Mutating an antibody Fv against a bacterial methyltransferase

The antibody covered a patch where helices meet strands on a bacterial class I SAM-dependent methyltransferase. Arginines and acidic side chains lay among hydrophobic ones, with short stretches of loop at the margins.

Target sequence: MDAALPLELPLDINSVKGFLADSEGAALYRLAAEASDRGPCLEIGSYCGKSTVYLGSACKLMNNTLFAVDHHRGSEEHQPGEEYHDRELFDNRSQLMDSFHAFRTNMRAAQLEEHVVPVVAPTTVAARHWNTPLGLVFIDGGHSLEAALNDYRCWSRHIVPGGFLAIHDIFPNPEDGGQAPYDIYKLALASGQFELVEMVETLGILRRL

Starting Fv: VH: QVQLQESGPGLVKPSETLSLTCTVSGFSLSYYTMHWVRQAPGKGLEWLGVIYSKGITKYNTPFTSRLTISVDTSKNQFSLKLSSVTAADTAVYYCARSTLLILDHWGQGTLVTVSS VL: EIVLTQSPDFQSVTPKEKVTITCRASQSVLNSVHWYQQKPDQSPKLLIKHASTLESGIPSRFSGSGSGTDFTLTINSLEAEDAATYYCQQSLPQLLTFGQGTKLEIK

Modelled complex:
Amino acid sequence: MDAALPLELPLDINSVKGFLADSEGAALYRLAAEASDRGPCLEIGSYCGKSTVYLGSACKLMNNTLFAVDHHRGSEEHQPGEEYHDRELFDNRSQLMDSFHAFRTNMRAAQLEEHVVPVVAPTTVAARHWNTPLGLVFIDGGHSLEAALNDYRCWSRHIVPGGFLAIHDIFPNPEDGGQAPYDIYKLALASGQFELVEMVETLGILRRL
Amino acid sequence: QVQLQESGPGLVKPSETLSLTCTVSGFSLSYYTMHWVRQAPGKGLEWLGVIYSKGITKYNTPFTSRLTISVDTSKNQFSLKLSSVTAADTAVYYCARSTLLILDHWGQGTLVTVSS
Amino acid sequence: EIVLTQSPDFQSVTPKEKVTITCRASQSVLNSVHWYQQKPDQSPKLLIKHASTLESGIPSRFSGSGSGTDFTLTINSLEAEDAATYYCQQSLPQLLTFGQGTKLEIK
């Protein structure tokens, strides 16, 4: 198998709905590849699978597993009438947002179904009986402080020593964006259990001590 | 203090196996990936391969048939074996530590000469 | 395989000058280029990571820029101790490659 996939993803990444800079995606790919030596990878906030393509492709290369946790009903800002509502993702039969069909379509197109395990549930439900040690946790879920704290508290404790925590949408200046990801980033550093490895655009990468 | 130290024979005969060990201190091999890089006299740097703490390896393409990298985390050591050497394998061999494939600490290097 | 081509191969330089070294990748490597300095008879030392982030302990006269395929290392106000060979390295995943090196000598 040709191991030179860093420049060509298995599909056109711009066709996948979501907000992720190319440099952030490449950093997630590198991070998941290194983390695969330490355990399975997990993300919260898969949405339509943009970050999942980067993380999952790295896991495929390393013969690892990515757990993709998302309830797939959209966050607060995706609901009907909100700023980020997407009509193509609204399911008229249930009257609820549903990103899972797009996610599955993209996982099939990317040929990642053998390495990506969707966990379709809210974070607190998915984590309730979780016992698998993790090499990487990527937090990209809801933007309320409560949602961000739930993601951090539910999953950070499962990261093995030497493993990684990645947090997306860190904006130290409140004029640039919401503060919930920045707050859990600061909480992780203040805990004494994480050290900063790198910042890439809005992506904070921490190592578990 | 992060330290890496290469050791092994400085002279190896053609067709034999070059064998080197890197001993580390000041960090845990369980938290980092480790590399071998070499430099022929007067030439540039040539990456040989990487080993992850649990033994997964990736080798530079020209070396896949001759190179073995291994790790013993309990001894804080990792090693290189390069089989069937020729004069072209004469070089300074470095071990190095990385996170995210960025080589942030290097050993002092050890010269290996391949000569009859 | 991603090939990194540095320019120039060699440059004779005068102290206090601004020096620029380039690295061109055969394919986009985004910002995943890192720079190393190797002084005579020494092992390489990391200078810059991710195109532009200065490693701790490296003097501020060193800087990096670029993304995609074209990258630059700049030394503002060169000092005599900067006489060395400089290498770029890409880390876009799994396989590392180095540029061929740029040697700086003091006139």
């Amino acid at each position: 198998m040709d191991a030179a996939l860093p420049l060509e993803l298995p599909l056109d990444i711009n066709s996948v709905k979501g907000f992720l800079a190319d440099s952030e995606g490449a950093a997630l790919y590198r991070l998941a590849a290194e983390a695969s030596d330490r355990g399975p990878c997990l993300e919260i906030g898969s949405y339509c699978g943009k970050s999942t393509v980067y993380l999952g492709s790295a896991c495929k290369l390393m013969n690892n597993t990515l757990f993709a946790v998302d309830h797939h009903r959209g966050s607060e800002e995706h609901q009907p009438g909100e700023e980020y509502h997407d009509r193509e993702l609204f399911d008229n039969r249930s009257q609820l947002m549903d990103s899972f069909h797009a996610f599955r379509t993209n996982m099939r197109a990317a040929q990642l179904e053998e390495h990506v395990v969707p966990v379709v549930a809210p974070t607190t439900v998915a984590a309730r009986h979780w016992n698998t040690p993790l090499g990487l946790v990527f937090i990209d879920g809801g933007h309320s402080l409560e949602a961000a704290l739930n993601d951090y508290r539910c999953w950070s404790r499962h990261i093995v020593p030497g493993g990684f925590l990645a947090i997306h949408d860190i904006f130290p200046n409140p004029e640039d964006g919401g503060q919930a990801p920045y707050d859990i980033y600061k909480l992780a550093l203040a805990s004494g259990q994480f050290e900063l490895v790198e910042m890439v655009e809005t992506l904070g990468i921490l190592r578990r001590l | 203090q992060v330290q890496l130290q290469e050791s092994g024979p400085g002279l190896v005969k053609p067709s034999e196996t070059l064998s080197l060990t890197c001993t580390v201190s000041g960090f845990s091999l369980s938290y980092y990936t480790m590399h071998w890089v070499r430099q022929a006299p007067g030439k540039g740097l040539e990456w040989l391969g990487v080993i992850y703490s649990k033994g997964i390896t990736k080798y530079n393409t020209p070396f896949t048939s001759r190179l073995t990298i291994s790790v013993d985390t309990s001894k804080n050591q990792f090693s290189l074996k390069l089989s069937s050497v020729t004069a072209a394998d004469t070089a300074v061999y470095y071990c190095a530590r990385s996170t995210l494939l960025i080589l942030d600490h290097w050993g002092q290097g050890t010269l290996v000469t391949v000569s009859s | 395989e991603i090939v990194l081509t540095q320019s120039p191969d060699f440059q004779s330089v005068t102290p206090k000058e601004k020096v620029t070294i380039t690295c061109r990748a055969s394919q986009s490597v985004l910002n995943s280029v890192h720079w190393y300095q190797q002084k005579p008879d020494q092992s390489p030392k990391l200078l810059i990571k991710h195109a532009s982030t200065l490693e701790s302990g490296i003097p501020s006269r060193f800087s990096g820029s670029g993304s995609g395929t074209d990258f630059t290392l700049t030394i503002n106000s060169l000092e005599a101790e900067d006489a060395a060979t400089y290498y770029c390295q890409q880390s876009l995943p799994q396989l590392l490659t180095f540029g061929q090196g740029t040697k700086l000598e003091i006139k």

All structures and effects on binding here were computed predictions, plausible but not measured. Heavy- and light-chain residues carry the prefixes H: and L:, and target residues have none. Numbering is sequential along each chain.

At the start, H:L100 of CDR-H3 lay against the helical residues R30 and L31, while CDR-H2 gathered around D37. CDR-H1 reached toward P161 and R207, and the light chain spanned the surface from P6 to E198. This was the first working design.

1. Introduced into the working design, H:Y31→E/H:T99→N produced a large loss in predicted binding. H:Y31 had rested on P161 and G162, while H:T99 had touched F164 and hydrogen-bonded to R207. The variant could not be placed reliably. Both replacements were more polar and may have cost packing, but their effects could not be separated.

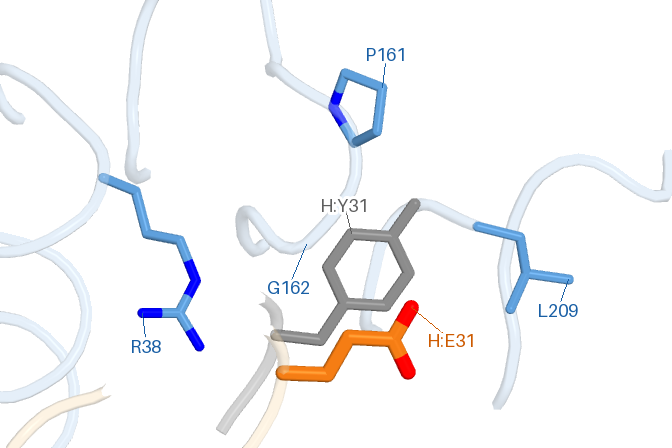
H:Y31→E near R38, P161, G162 and L209, with the old side chain gray, the new one orange and target residues blue. Throughout, dashed lines are the polar contacts of just the one model drawn; a bond that most other predictions lack is treated as absent in the text.

2. The H:L100→Y variant was predicted to bind far less tightly than the working design. The leucine had fitted against R30 and L31, its backbone hydrogen-bonded to E34. No dependable binding mode emerged with tyrosine, suggesting that this central site could not accommodate a long, rigid ring with a polar tip.

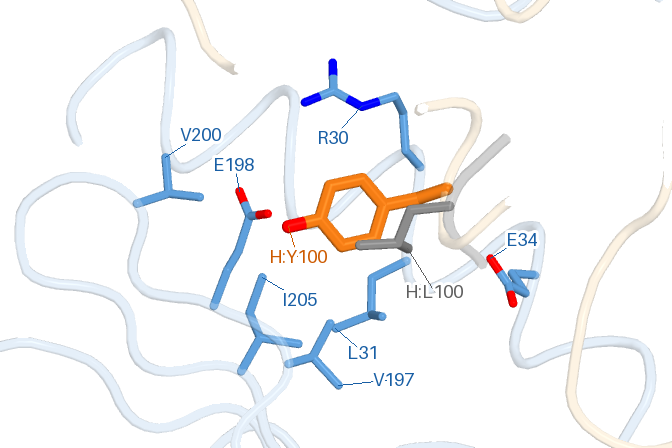
H:L100→Y among R30, L31, E34, E198 and I205.

3. In terms of modelled binding, H:Y31→M was an improvement, and it entered the working design. Methionine gave up the P161 contact and a backbone hydrogen bond to R38, kept G162, and reached R207 and L209. A flexible hydrophobic chain probably followed this uneven surface better than a flat ring.

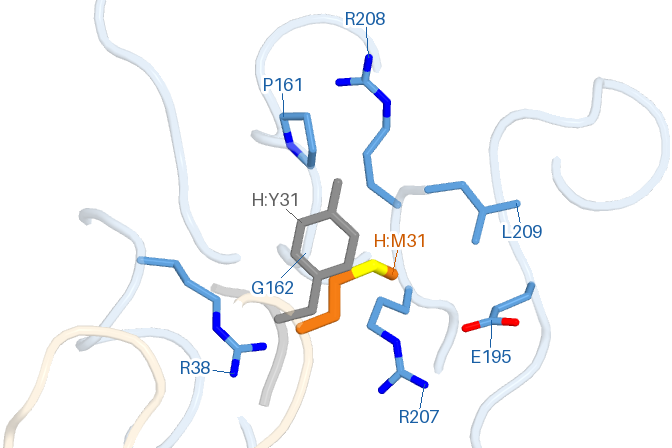
H:Y31→M with R38, P161, G162, R207 and L209.

4. The H:K54→G variant was a keeper, predicted to bind better. Glycine lost the lysine's packing against D37 but retained the backbone hydrogen bond. Nearby, the H:G55 backbone gained a bond to D37, H:S53 switched from D37 to R38, and H:T33 traded packing on E34 for a hydrogen bond. Glycine's freedom may have let CDR-H2 settle around the aspartate.

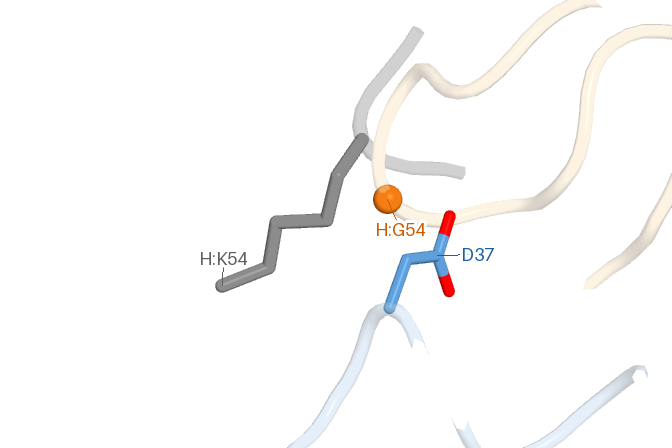
H:K54→G beside D37.

5. Our model estimated that H:I56→H diminished binding. Isoleucine had contacted both D37 and M62, whereas histidine kept only M62. The Fv shifted, losing the H:G55 bond to D37 and light-chain contacts with L7. New hydrogen bonds to R38 and R207 apparently did not compensate.

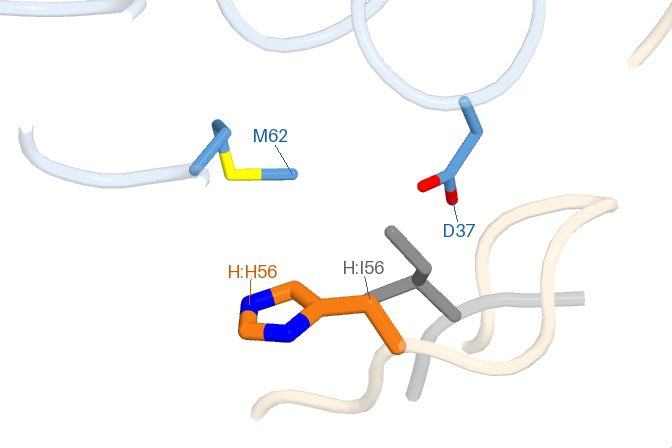
H:I56→H with D37 and M62.

6. Placed in the working design, L:Q94→L produced essentially no change in predicted binding and was not retained. This CDR-L3 residue left L61 for Y29, R30 and A33 as the Fv moved. The hydrogen bonds from H:T33 to E34 and H:S53 to R38 gave way to other contacts, so gains and losses seemed to cancel.

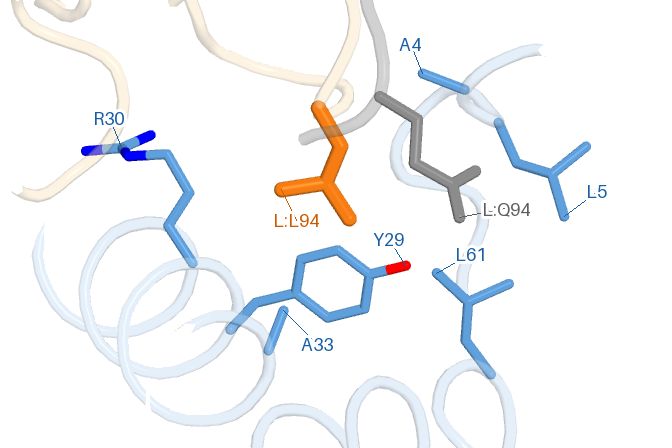
L:Q94→L near Y29, R30, A33 and L61, with the old binder superposed on the new pose.

7. The L:K49→H variant was expected to bind much more weakly. This framework lysine had formed a salt bridge with E198, which the shorter, mostly neutral histidine hardly reached. The Fv also shifted and shed light-chain contacts with L7, A33 and L61, suggesting that the charge pair helped position the whole chain.

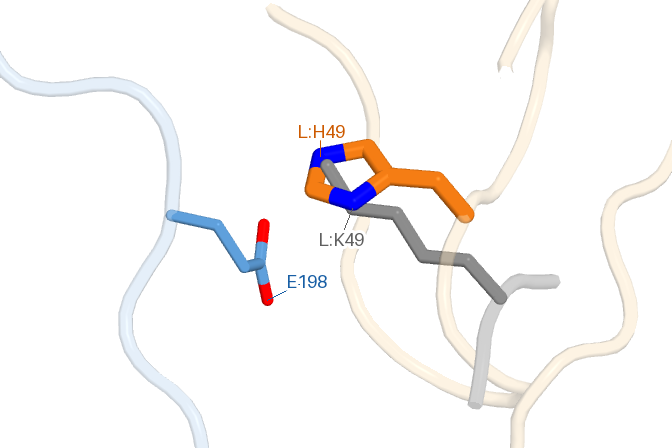
L:K49→H beside E198.

8. For predicted binding, H:M31→D/H:G54→Y was a long step backward. H:M31 had lain against L209, and the H:G54 backbone had bonded to D37. The new complex was too uncertain to interpret. Either a carboxylate on a hydrophobic spot or a bulky ring in the CDR-H2 turn could have been responsible.

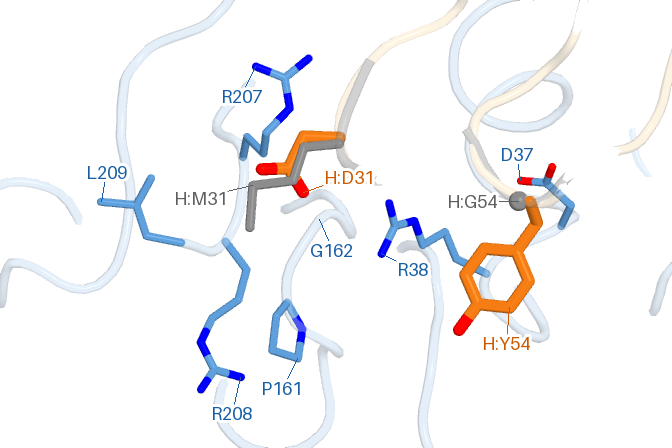
H:M31→D/H:G54→Y overlaid on the earlier pose, with D37, R38, R207 and L209.

9. The L:S91→Q variant was dropped, with weaker computed binding. Glutamine packed against R30, which serine had only grazed, but the L:K49 salt bridge to E198 disappeared, as did the contacts of L:L30 and L:L92 with L7. The local gain probably cost more than it returned.

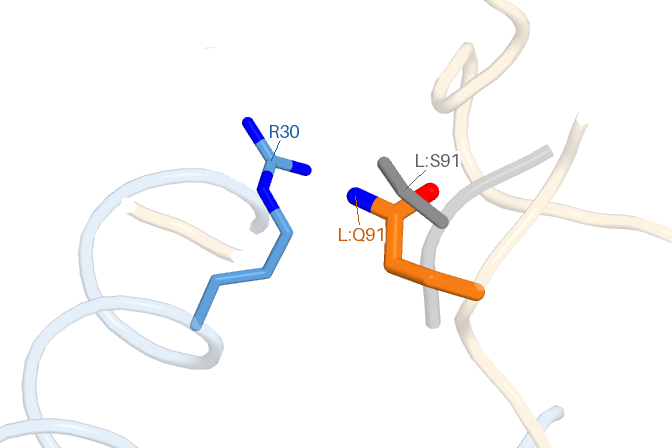
L:S91→Q beside R30.

10. Our model estimated that L:K49→E sharply reduced binding. It found no trustworthy placement once the lysine that paired with E198 became an acid. Repulsion was plausible, although the histidine result suggested that losing the positive partner was damaging enough.

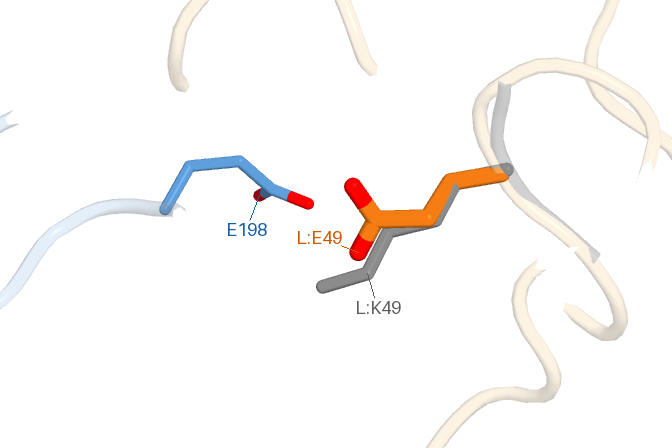
L:K49→E overlaid on the earlier pose, beside E198.

11. Introduced together, H:Y32→E/H:L100→K caused a large fall in predicted binding. H:Y32 had packed against and hydrogen-bonded to R207, and the H:L100 side chain had touched L31 and E198. No reliable new contacts could be read. Burying a charge in the leucine's site was a possible cause, but neither mutation was tested alone.

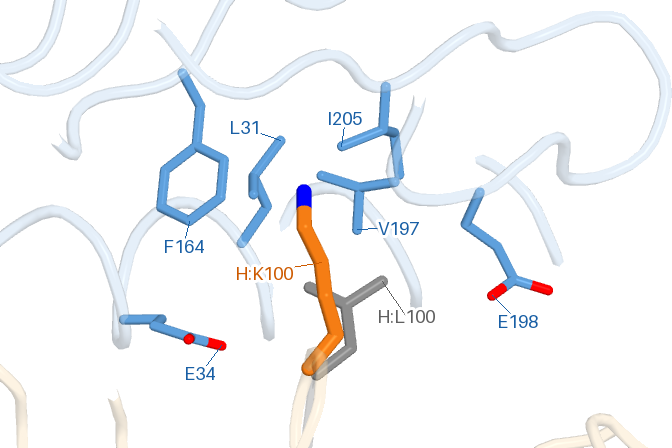
H:L100→K overlaid on the earlier pose, among L31, E34, F164, E198 and I205.

12. The H:Y32→H/L:S32→A variant was predicted to bind more tightly, and both mutations were carried forward. The hydrogen bonds from H:Y32 to R207 and L:S32 to R30 were lost, leaving only glancing contacts, while H:L100 gained packing against I205. Smaller side chains may have eased the fit of CDR-H3, but the contacts explained this gain poorly, and neither mutation could be credited alone.

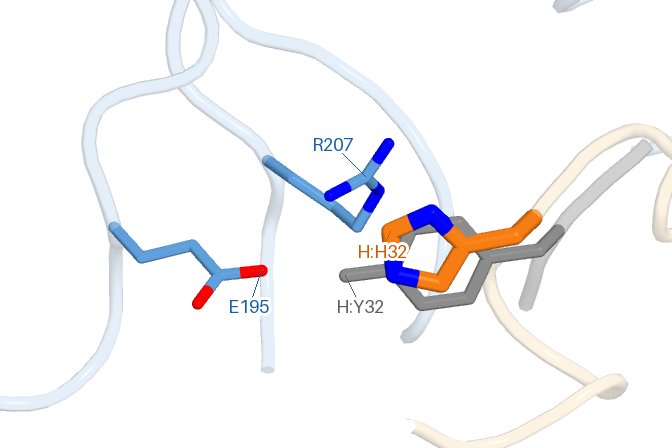
H:Y32→H with E195 and R207.

13. In terms of computed binding, L:Q94→Y was a step backward. Tyrosine kept the L61 contact and added L5, but H:L100 lost its I205 contact and a backbone hydrogen bond to R30. Extra bulk at the rim may have disturbed the centre.

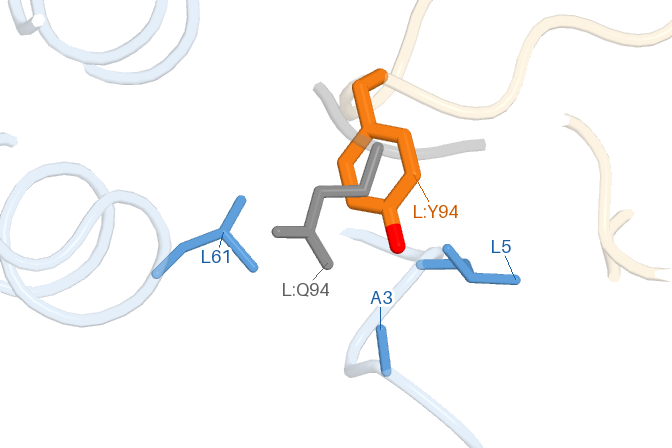
L:Q94→Y with A3, L5 and L61.

14. The H:K58→L variant was discarded, its predicted binding far worse. The long lysine had lain against M62, whereas leucine found no consistent partner. Backbone bonds from H:M31 to R207 and H:L100 to R30 also went, along with the I205 contact, so the effect appeared to spread well beyond CDR-H2.

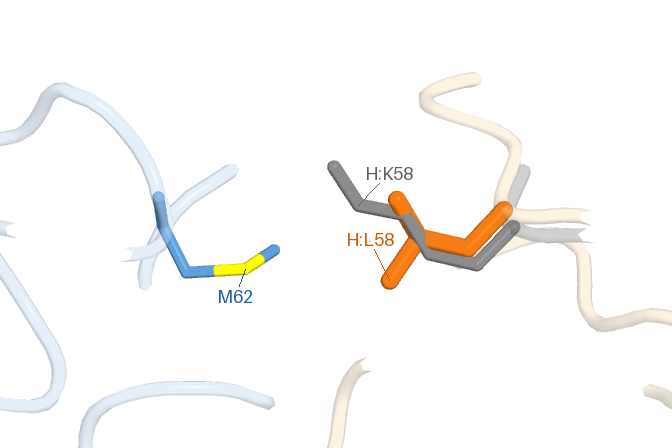
H:K58→L beside M62.

15. Our model estimated that the reversion H:G54→K greatly weakened binding. Lysine actually made more contact with D37, and H:S53 bonded to that residue again. However, the bonds from H:S30 and H:S53 to R38 and from H:M31 to R207 were lost. As in variant 4, the surrounding network seemed to matter more than this side chain's own contacts.

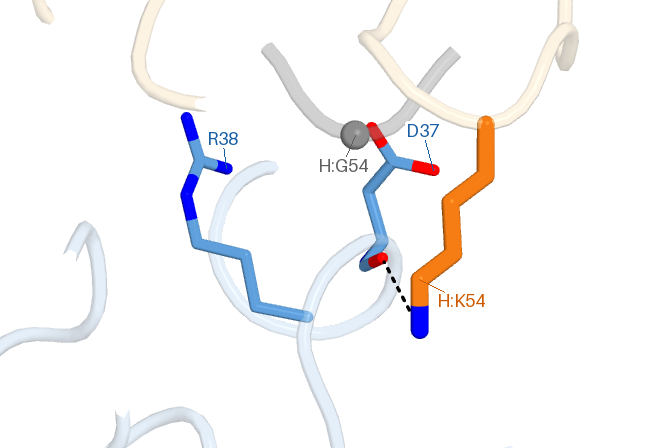
H:G54→K with D37 and R38.

16. Added to the working design, H:G55→A/L:Q94→G produced a loss in modelled binding. Alanine preserved the backbone bond to D37, but L:G94 made no lasting contact. L:P93 moved from L61 to R30, and H:L100 lost I205. This hinted at loosened CDR-L3 packing, though a cost from the alanine could not be excluded.

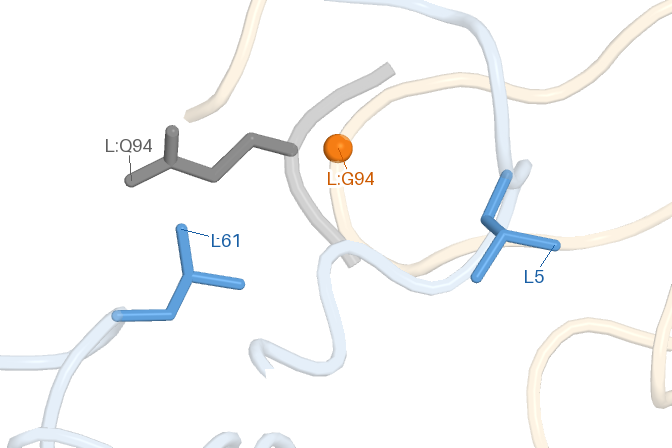
L:Q94→G with L5 and L61.

17. The H:L101→F variant was expected to bind more tightly than the working design and was kept. Leucine had touched only R30, whereas phenylalanine spanned R30 and E34, one helical turn apart. H:L100 and L:P93 also closed onto R30, and H:Y52 onto D37. Broader coverage of the helix presumably outweighed the lost contacts with I205 and L61.

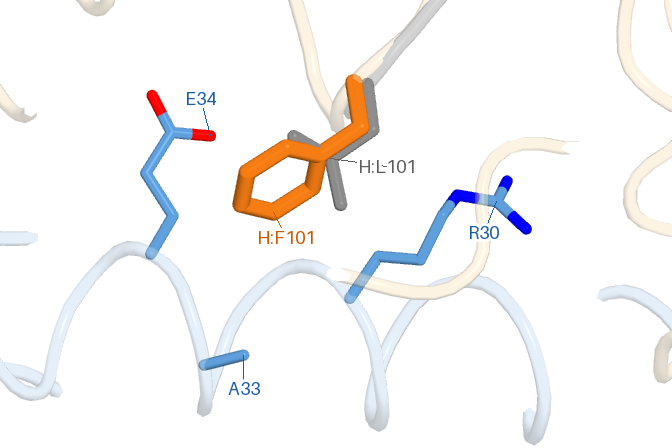
H:L101→F with R30, A33 and E34.

The best design carried H:Y31→M/H:Y32→H/H:K54→G/H:L101→F/L:S32→A. Its interface was confidently modelled, and it was predicted to bind far better than the starting Fv.

Final Fv: VH: QVQLQESGPGLVKPSETLSLTCTVSGFSLSMHTMHWVRQAPGKGLEWLGVIYSGGITKYNTPFTSRLTISVDTSKNQFSLKLSSVTAADTAVYYCARSTLFILDHWGQGTLVTVSS VL: EIVLTQSPDFQSVTPKEKVTITCRASQSVLNAVHWYQQKPDQSPKLLIKHASTLESGIPSRFSGSGSGTDFTLTINSLEAEDAATYYCQQSLPQLLTFGQGTKLEIK

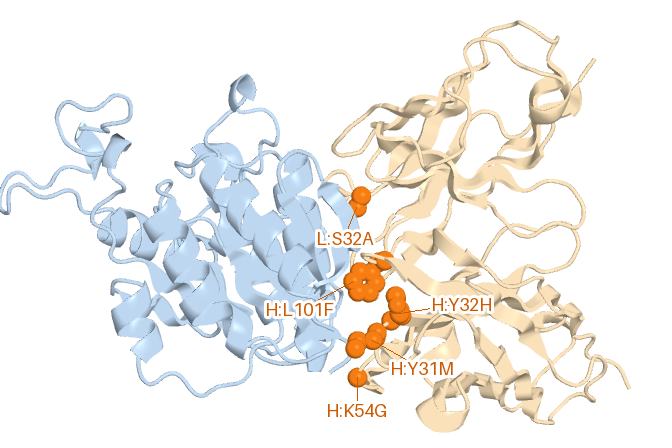
The final complex, with the target pale blue, the binder pale orange and side chains that differ from the start as orange spheres.

For this target, the predictions favored hydrophobic cover over the helix from R30 to E34, supplied by H:L100 and the aromatic H:F101. Beside it, they favored a compact CDR-H2 turn containing H:G54, its backbone bonded to D37, supported by the aliphatic H:I56 and the long H:K58. On the strand side, they preferred flexible, nonpolar H:M31 against G162, R207 and L209, and a positive charge at L:K49 opposite E198. The smaller H:H32 and L:A32 were favored as a pair, while L:Q94 tolerated leucine but fared worse as tyrosine.

The predictions argued against tyrosine at H:L100, lysine at H:G54 and removal of the L:K49 charge. New charges at H:M31 or H:L100 also looked unfavorable, though they were tried only in double mutants. Above all, an added local contact was not worth disrupting the salt bridge or the hydrogen-bond network around it.